# Shaping a minibinder against a Spy/CpxP family chaperone

A single tryptophan stands out among the aliphatic and charged side chains at this largely helical site. It belongs to the target, a Spy/CpxP family protein refolding chaperone from Paraburkholderia. Every structure and binding outcome described here came from computation, not from measurement.

Target sequence: MKELHAELKITPAEEDQWAKVADVMRNHAKTVDDLIQRRHDNAQQQNAVENLQSWNEIARANAEGSKAMLDAFSALYTSMPDSQKKLADAAFRPTEAHTK

Starting minibinder, 80 residues: SPSLSPADAEELQQIAAAYIQLSISPEEYARRLRRLARRNGGPEALAERIRRRFRRDFNLYWPARRVARDILENPEKFRD

Here is the predicted structure of the unmutated complex.
Amino acid sequence: MKELHAELKITPAEEDQWAKVADVMRNHAKTVDDLIQRRHDNAQQQNAVENLQSWNEIARANAEGSKAMLDAFSALYTSMPDSQKKLADAAFRPTEAHTK
Amino acid sequence: SPSLSPADAEELQQIAAAYIQLSISPEEYARRLRRLARRNGGPEALAERIRRRFRRDFNLYWPARRVARDILENPEKFRD
Repeated sequence: MKELHAELKITPAEEDQWAKVADVMRNHAKTVDDLIQRRHDNAQQQNAVENLQSWNEIARANAEGSKAMLDAFSALYTSMPDSQKKLADAAFRPTEAHTK
Repeated sequence: SPSLSPADAEELQQIAAAYIQLSISPEEYARRLRRLARRNGGPEALAERIRRRFRRDFNLYWPARRVARDILENPEKFRD
């Protein structure tokens, strides 16, 4: 998170919008962590429907988190000068995704 | 600073997927991460290599960063 803040060169005028992006990332990570933990806590006692339900909860949380991230980051990105948008485009460029 | 090899990055992703799918227990998850940590300079070094390898994949965020955070919250669980 601090690495992305520096990489994008977030300005003082952008800090409030950045804070919303950072909160979205943090809240999503916590939500998914909690759901994964509960899935494991119940693993030996759950039936097949409950297993699918806990998987579905994680899938929903990921979809909701992705949308929240899109909304918050789009607002920040739209306000950026073109030079900063290029930094953001570079920062989100996929890494070595298919190295095998 | 070294980053994860392609093979270790793939192994990390397989460990994370197996854990979330309940294909391995929390004990087996820790055991596999200990082996990976031994090859990568210990648990703290492994966590840092994970963060470096996946730092630009914020769009795919949460499995790799979750593993790195698990390690850093309790490194002794993943030592030895």

In the starting model, binder Y19, I20 and L22 lay along target I36, R39, H40 and A43, with I20 reaching the tryptophan, W55. Binder arginines paired with target E7 and D33. Each round changed the parent, meaning the best design up to that point.

## Round 1

Changing L22Y, D57Q and W62F together made the modelled interaction weaker. Loop residue L22 had rested against target R39, H40 and A43, and W62, in helix 4, against H28, while D57 only grazed T95. The variant could not be placed reliably, so no single change can be blamed.

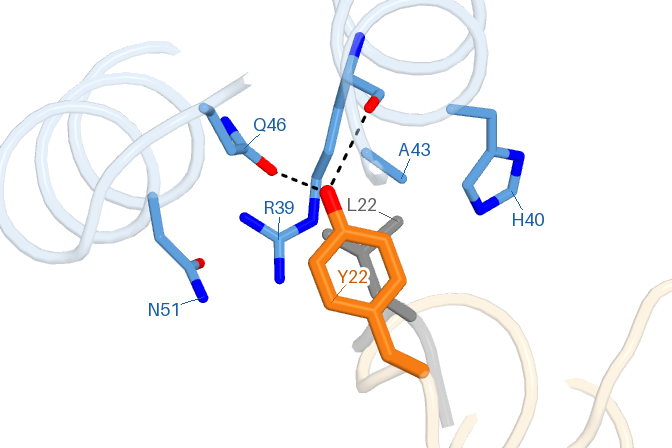
L22Y near target R39, H40 and A43, with the old side chain gray, the new one orange and target residues blue. These views use one predicted model apiece and draw its polar contacts as dashes; the text follows the consensus of the predictions, so the two can differ.

## Round 2

The predicted effect of L22A, R53N and R55A was negative. Alanine shortened the side chain facing target R39, H40 and A43 and removed the charge that binder R55, in helix 3, had offered to E7. R53 had no stable partner. Either truncation might have mattered, but the new pose was uncertain.

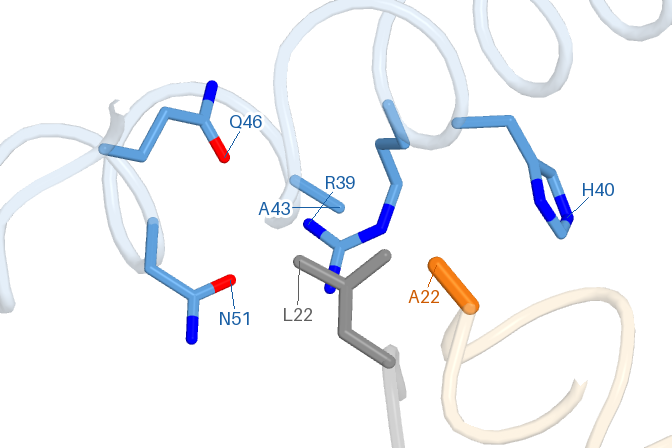
L22A beside target R39, H40 and A43.

## Round 3

I20V, N59F and P63L gave a predicted gain and became the parent. In helix 1, the smaller V20 kept isoleucine's contacts with target I36 and W55 and its backbone hydrogen bond to R39. Loop position 59, previously unengaged, now laid a ring against target S66. Position 63 stayed out of contact.

The pose also shifted: binder F58 left target L4 and reached M69, W62 met V32, R52 paired with E3, and R66 came off I36. Better nonpolar burial may explain the gain, though it belongs to the three changes jointly.

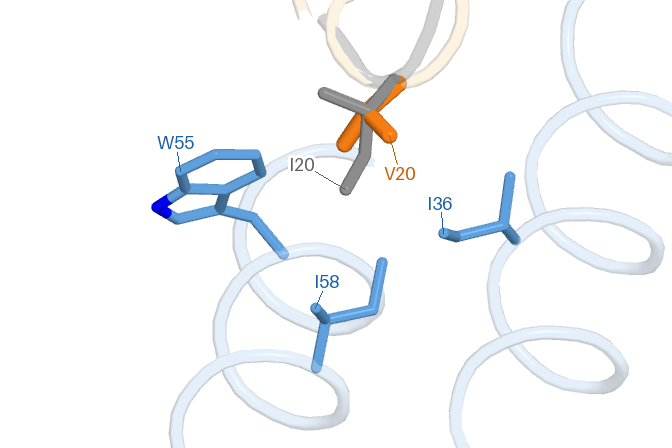
I20V with target I36, W55 and I58.

## Round 4

With L22F, F59D and Y61F came a large predicted loss and no dependable pose. A ring replaced the leucine beside target H40, a carboxylate replaced the ring against S66, and Y61, lying over M1, M25 and A29, lost its hydroxyl. Crowding at 22 or the cost of burying a charge at 59 could have been responsible.

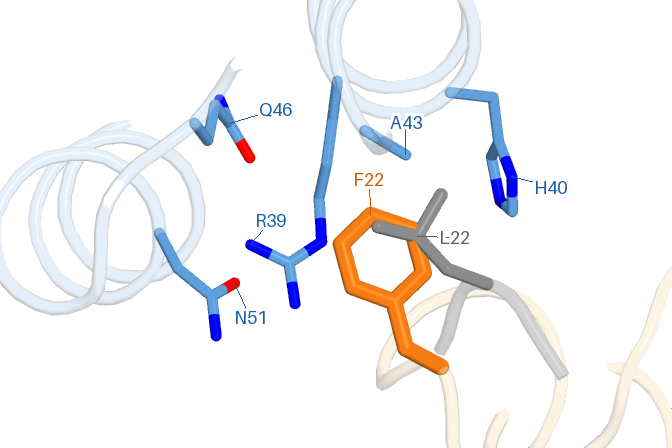
L22F next to target R39, H40 and A43.

## Round 5

The pair R51Q and R56I was expected to reduce affinity. Binder R51 had only brushed target E3, and glutamine found no regular partner. Loop residue R56 had lain against target L4, A91 and F92, salt-bridging to E7 and hydrogen-bonding to the A91 backbone. Isoleucine preserved the nonpolar contacts but neither polar one, which suggests that arginine's charged tip mattered.

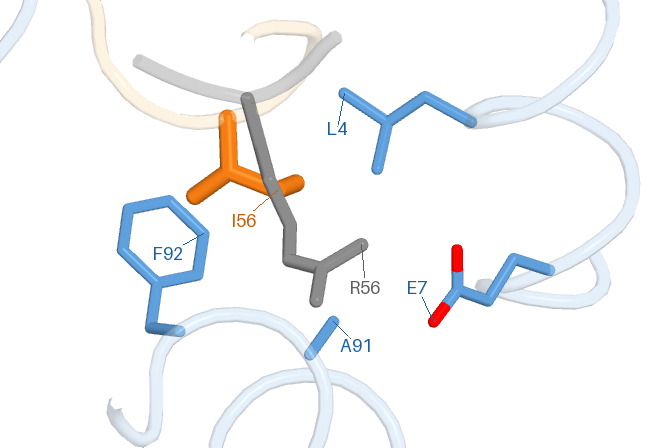
R56I among target L4, E7, A91 and F92.

## Round 6

On its own, L22H made the modelled interaction much weaker. Leucine had fitted against target R39, H40 and A43, whereas the histidine variant had no trustworthy placement. A flat, polar ring is probably a poor substitute for a branched hydrocarbon here, although the specific defect could not be seen.

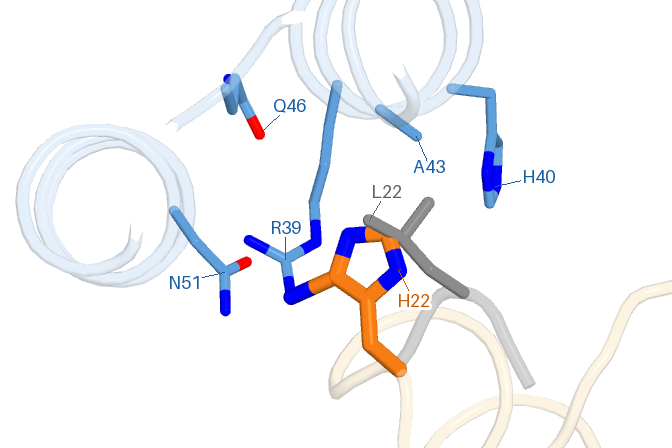
L22H alongside target R39, H40 and A43.

## Round 7

Combining F59M with R66A was far inferior by the score and left the pose unresolved. Flexible methionine replaced the ring against target S66. In helix 4, binder R66 had formed a salt bridge to D33 and a hydrogen bond to Q37, and alanine can make neither. That seems a likely cost, though it was not isolated.

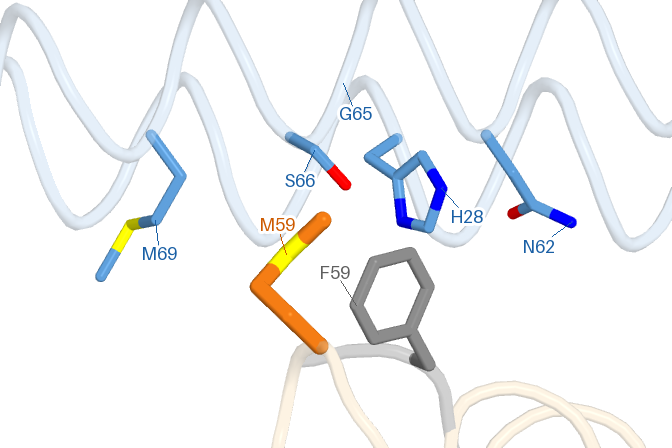
F59M near target N62, S66 and M69.

## Round 8

V20G, F58E and W62E had a strongly negative predicted effect. In the parent, F58 nestled among target V24, M25, H28, G65, S66 and M69, W62 covered A29, V32 and I36, and V20 met I36 and W55. No reliable pose emerged. Putting two charges on mostly nonpolar surfaces while deleting the valine side chain presumably undermined much of the interface.

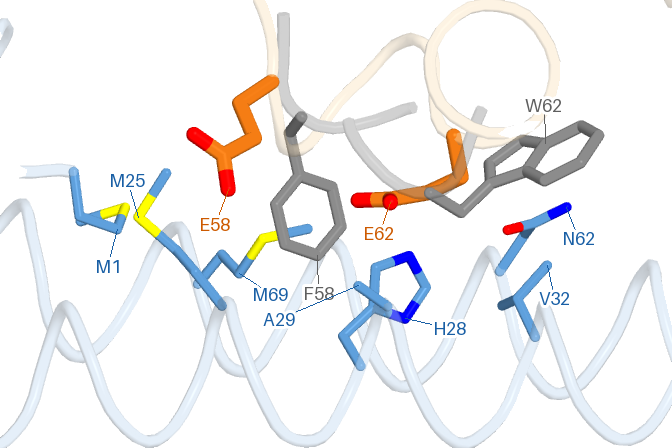
F58E and W62E with target M25, H28, V32 and M69.

## Round 9

A predicted loss followed R65P and R69Y, both in helix 4. Binder R65 had only skimmed target R26, A29 and K30, but proline tends to break a helix. Tyrosine could not reproduce the salt bridge from R69 to target D33. With the placement in doubt, both explanations remained open.

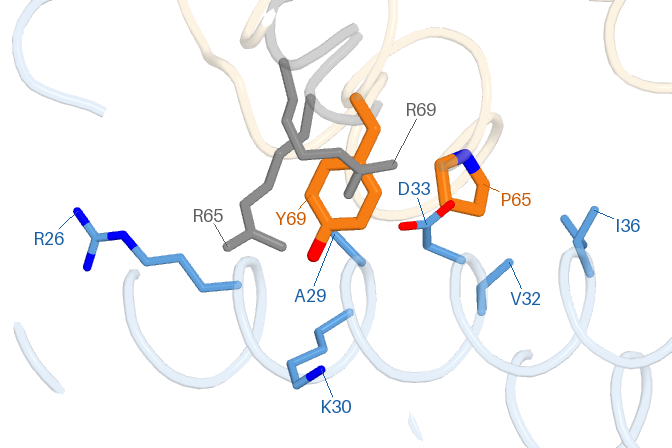
R69Y and R65P, laid onto the earlier design's pose, near target A29, K30 and D33.

## Round 10

Y19F with V20G was expected to reduce affinity sharply, and the model did not settle on a pose. Y19 had leaned on target I36 and H40, but its hydrogen bond to H40 came from the backbone and should not need the hydroxyl. Glycine is the likelier culprit, since it leaves nothing to cover I36 and W55 and destabilizes helices. It was never tried alone, however.

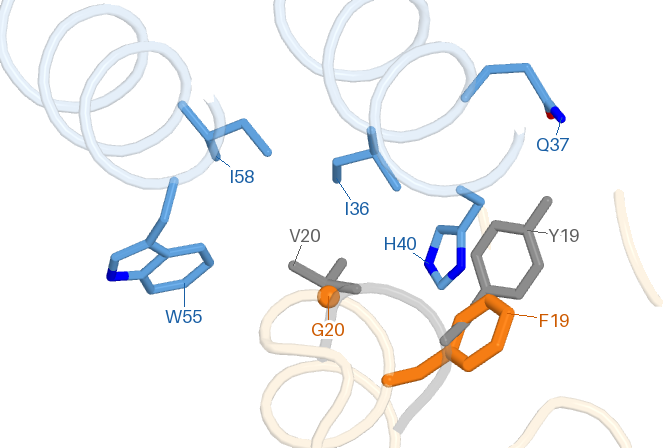
V20G and Y19F beside target I36, H40 and W55.

## Round 11

The modelled interaction got weaker with R55A, Y61R and W62H. Binder position 55 gave up the charge that paired with target E7, and more polar side chains replaced the aromatics over M1, M25, A29, V32 and I36. Less nonpolar coverage may have hurt, but the pose was too uncertain to tell.

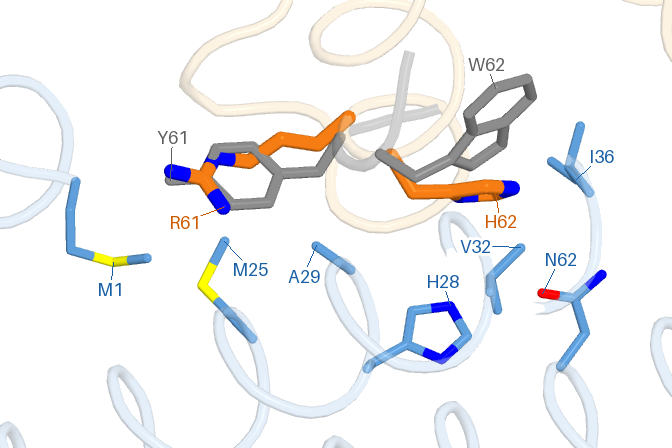
W62H and Y61R near target M25, A29, V32 and I36.

## Round 12

The single change F59W was inferior by the score. Tryptophan still touched target S66, as phenylalanine had, while binder R66 lost its close packing against D33. The larger ring may have nudged the binder out of position, though the contacts offer only a thin explanation.

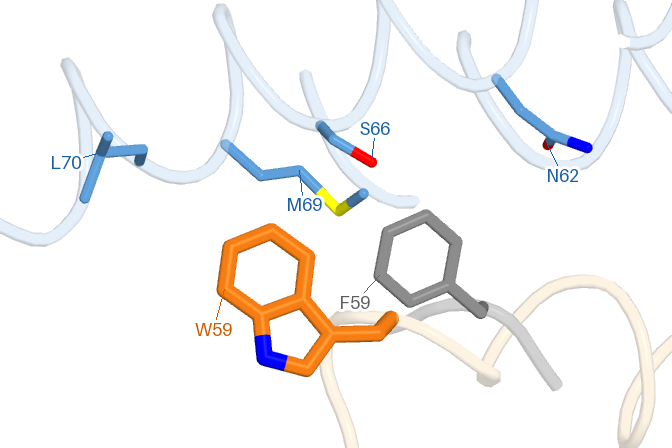
F59W with target N62, S66 and M69.

## Round 13

For R66F alone, the predicted effect was negative. The ring lay against target D33 and I36 but lacked arginine's salt bridge to D33 and hydrogen bond to Q37. Binder F59 gained target M69, and W62 traded A29 for I58 and N62, while Y61 left M25. The new packing apparently did not make up for what was lost.

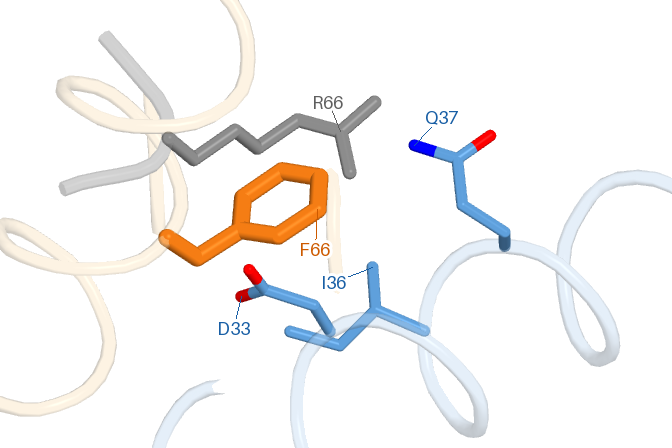
R66F beside target D33, I36 and Q37.

## Round 14

F58V produced a predicted loss. Phenylalanine had reached from its loop across two target helices, touching V24, M25 and H28 on one and G65, S66 and M69 on the other. Valine reached only M69. Because both are hydrophobic, the position seems to need size as well as nonpolar character.

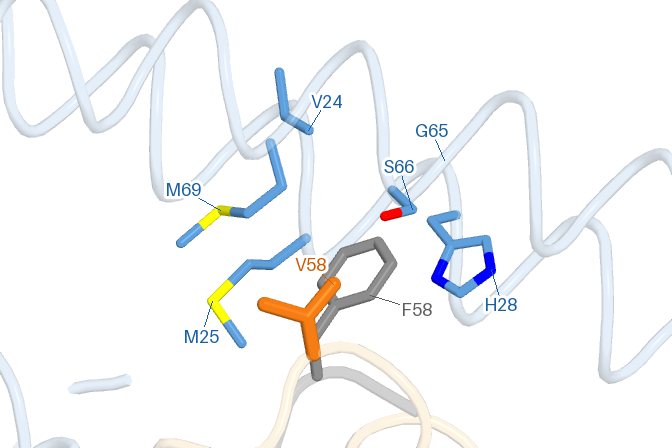
F58V among target M25, H28, S66 and M69.

## Round 15

I24L was expected to enhance affinity and was carried forward. Both isomers sat in a binder loop, only glancing off target H40. Binder Y61 picked up a contact with target R26, far from the change. Direct contacts do not explain the gain, which may reflect an adjustment within the binder.

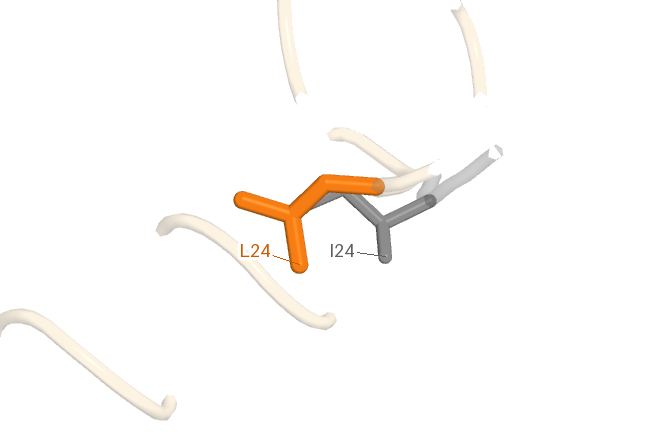
I24L, with no target residue close enough to be drawn.

## Round 16

E48M and R66L together brought a large predicted loss. Methionine removed a helix 3 carboxylate from beside the similarly charged target E3, but made no lasting contact. Leucine turned to target A29 and V32, abandoning arginine's bonds to D33 and Q37. Target N62 passed from binder F59 to W62, and Y61 lost M25 and R26. As in round 13, nonpolar contact seemed a poor exchange for the polar bonds at 66.

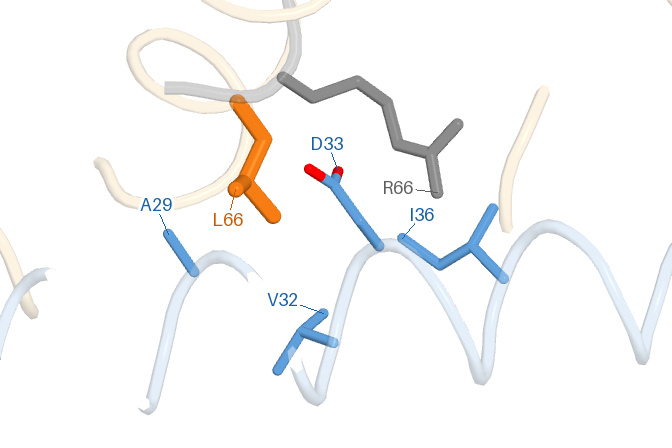
R66L near target A29, V32 and D33, with the old binder laid onto the new pose.

## Round 17

Pairing L22Y with Y61R left the modelled interaction far weaker, with no credible pose. Tyrosine again displaced the leucine against target R39, H40 and A43, and arginine displaced the ring over M1, M25, R26 and A29. The poor showing of every substitution tried at 22 casts suspicion on the tyrosine.

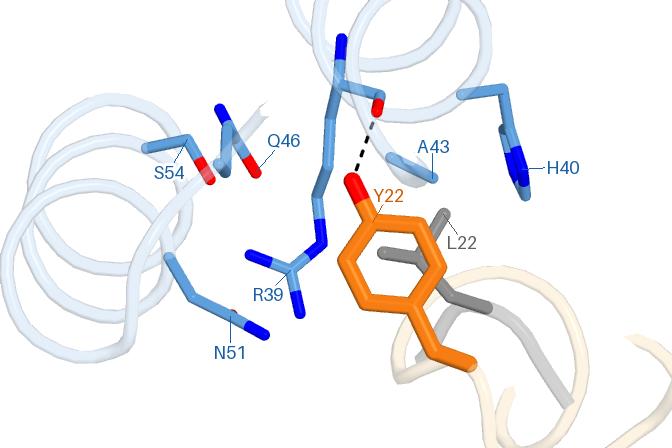
L22Y close to target R39, H40 and A43.

## Round 18

L4I with Y61R left predicted affinity essentially unchanged, and the parent stayed. Binder position 4 had no consistent target contact in either form. R61 retained only target M25 of tyrosine's partners, while binder W62 gained D33 and R65 settled against A29 and K30, perhaps in compensation. This tolerance of arginine points further toward L22Y as the trouble in round 17.

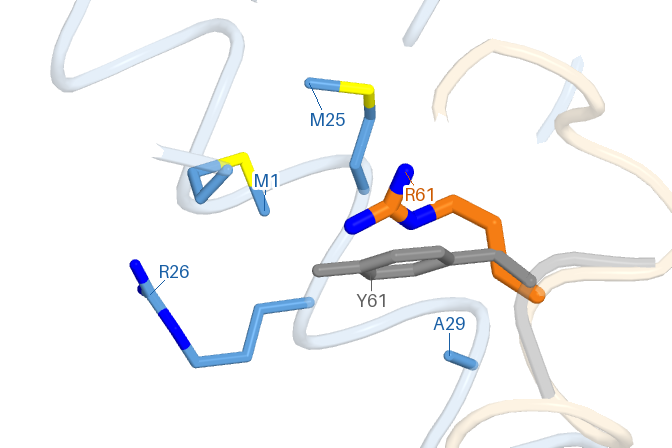
Y61R with target M1, M25, R26 and A29.

## Round 19

R55G and Y61F were superior by the score and were kept. Binder G55 gave up the salt bridge to target E7 and only brushed M1 and M25. F61 stayed on M25, R26 and A29 but left M1. Binder R56 lost F92 yet still paired with E7, perhaps making R55 dispensable. The contacts do not account for the gain, and neither change can be credited alone.

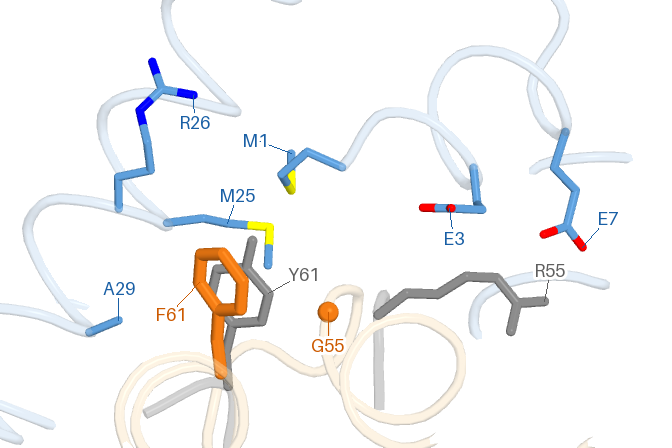
Y61F and R55G near target E7, M25, R26 and A29.

## What the predictions favor

The round 19 design was the best overall, far superior to the start in predicted binding and with a confidently modelled interface. It carried I20V, I24L, R55G, N59F, Y61F and P63L.

Final sequence: SPSLSPADAEELQQIAAAYVQLSLSPEEYARRLRRLARRNGGPEALAERIRRRFGRDFFLFWLARRVARDILENPEKFRD

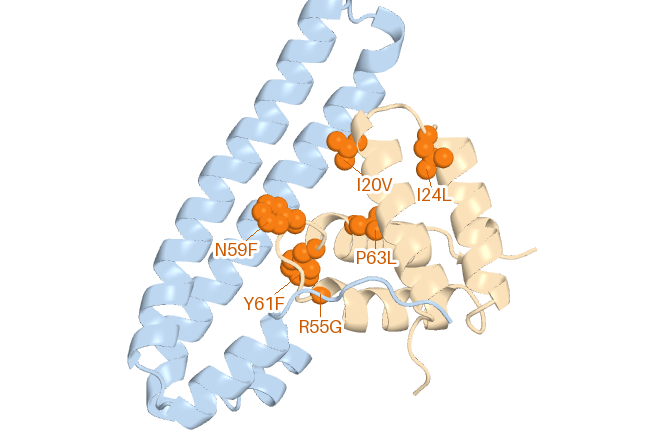
The final complex, with the target pale blue, the binder pale orange and side chains that differ from the start as orange spheres.

The predictions favor aromatic coverage of the target's nonpolar surface: binder F58 between M25, H28 and M69, phenylalanine rather than tryptophan at 59 against N62 and S66, and W62 over A29, V32 and I36, though W62 was never changed alone. Position 61, over target M25 and A29, appears more forgiving. Farther along, the models favor Y19 beside H40, a branched hydrophobic residue at 20 against I36 and W55, and leucine at 22 against R39, H40 and A43.

The target's acidic residues appear to want arginines: binder R56 for E7, and R66, probably helped by R69, for D33. The predictions argue against replacing L22, shrinking F58 or trading R56 or R66 for hydrophobic residues. On the less direct evidence of combined changes, they also disfavor glycine at 20, proline at 65 and carboxylates at 58, 59 or 62.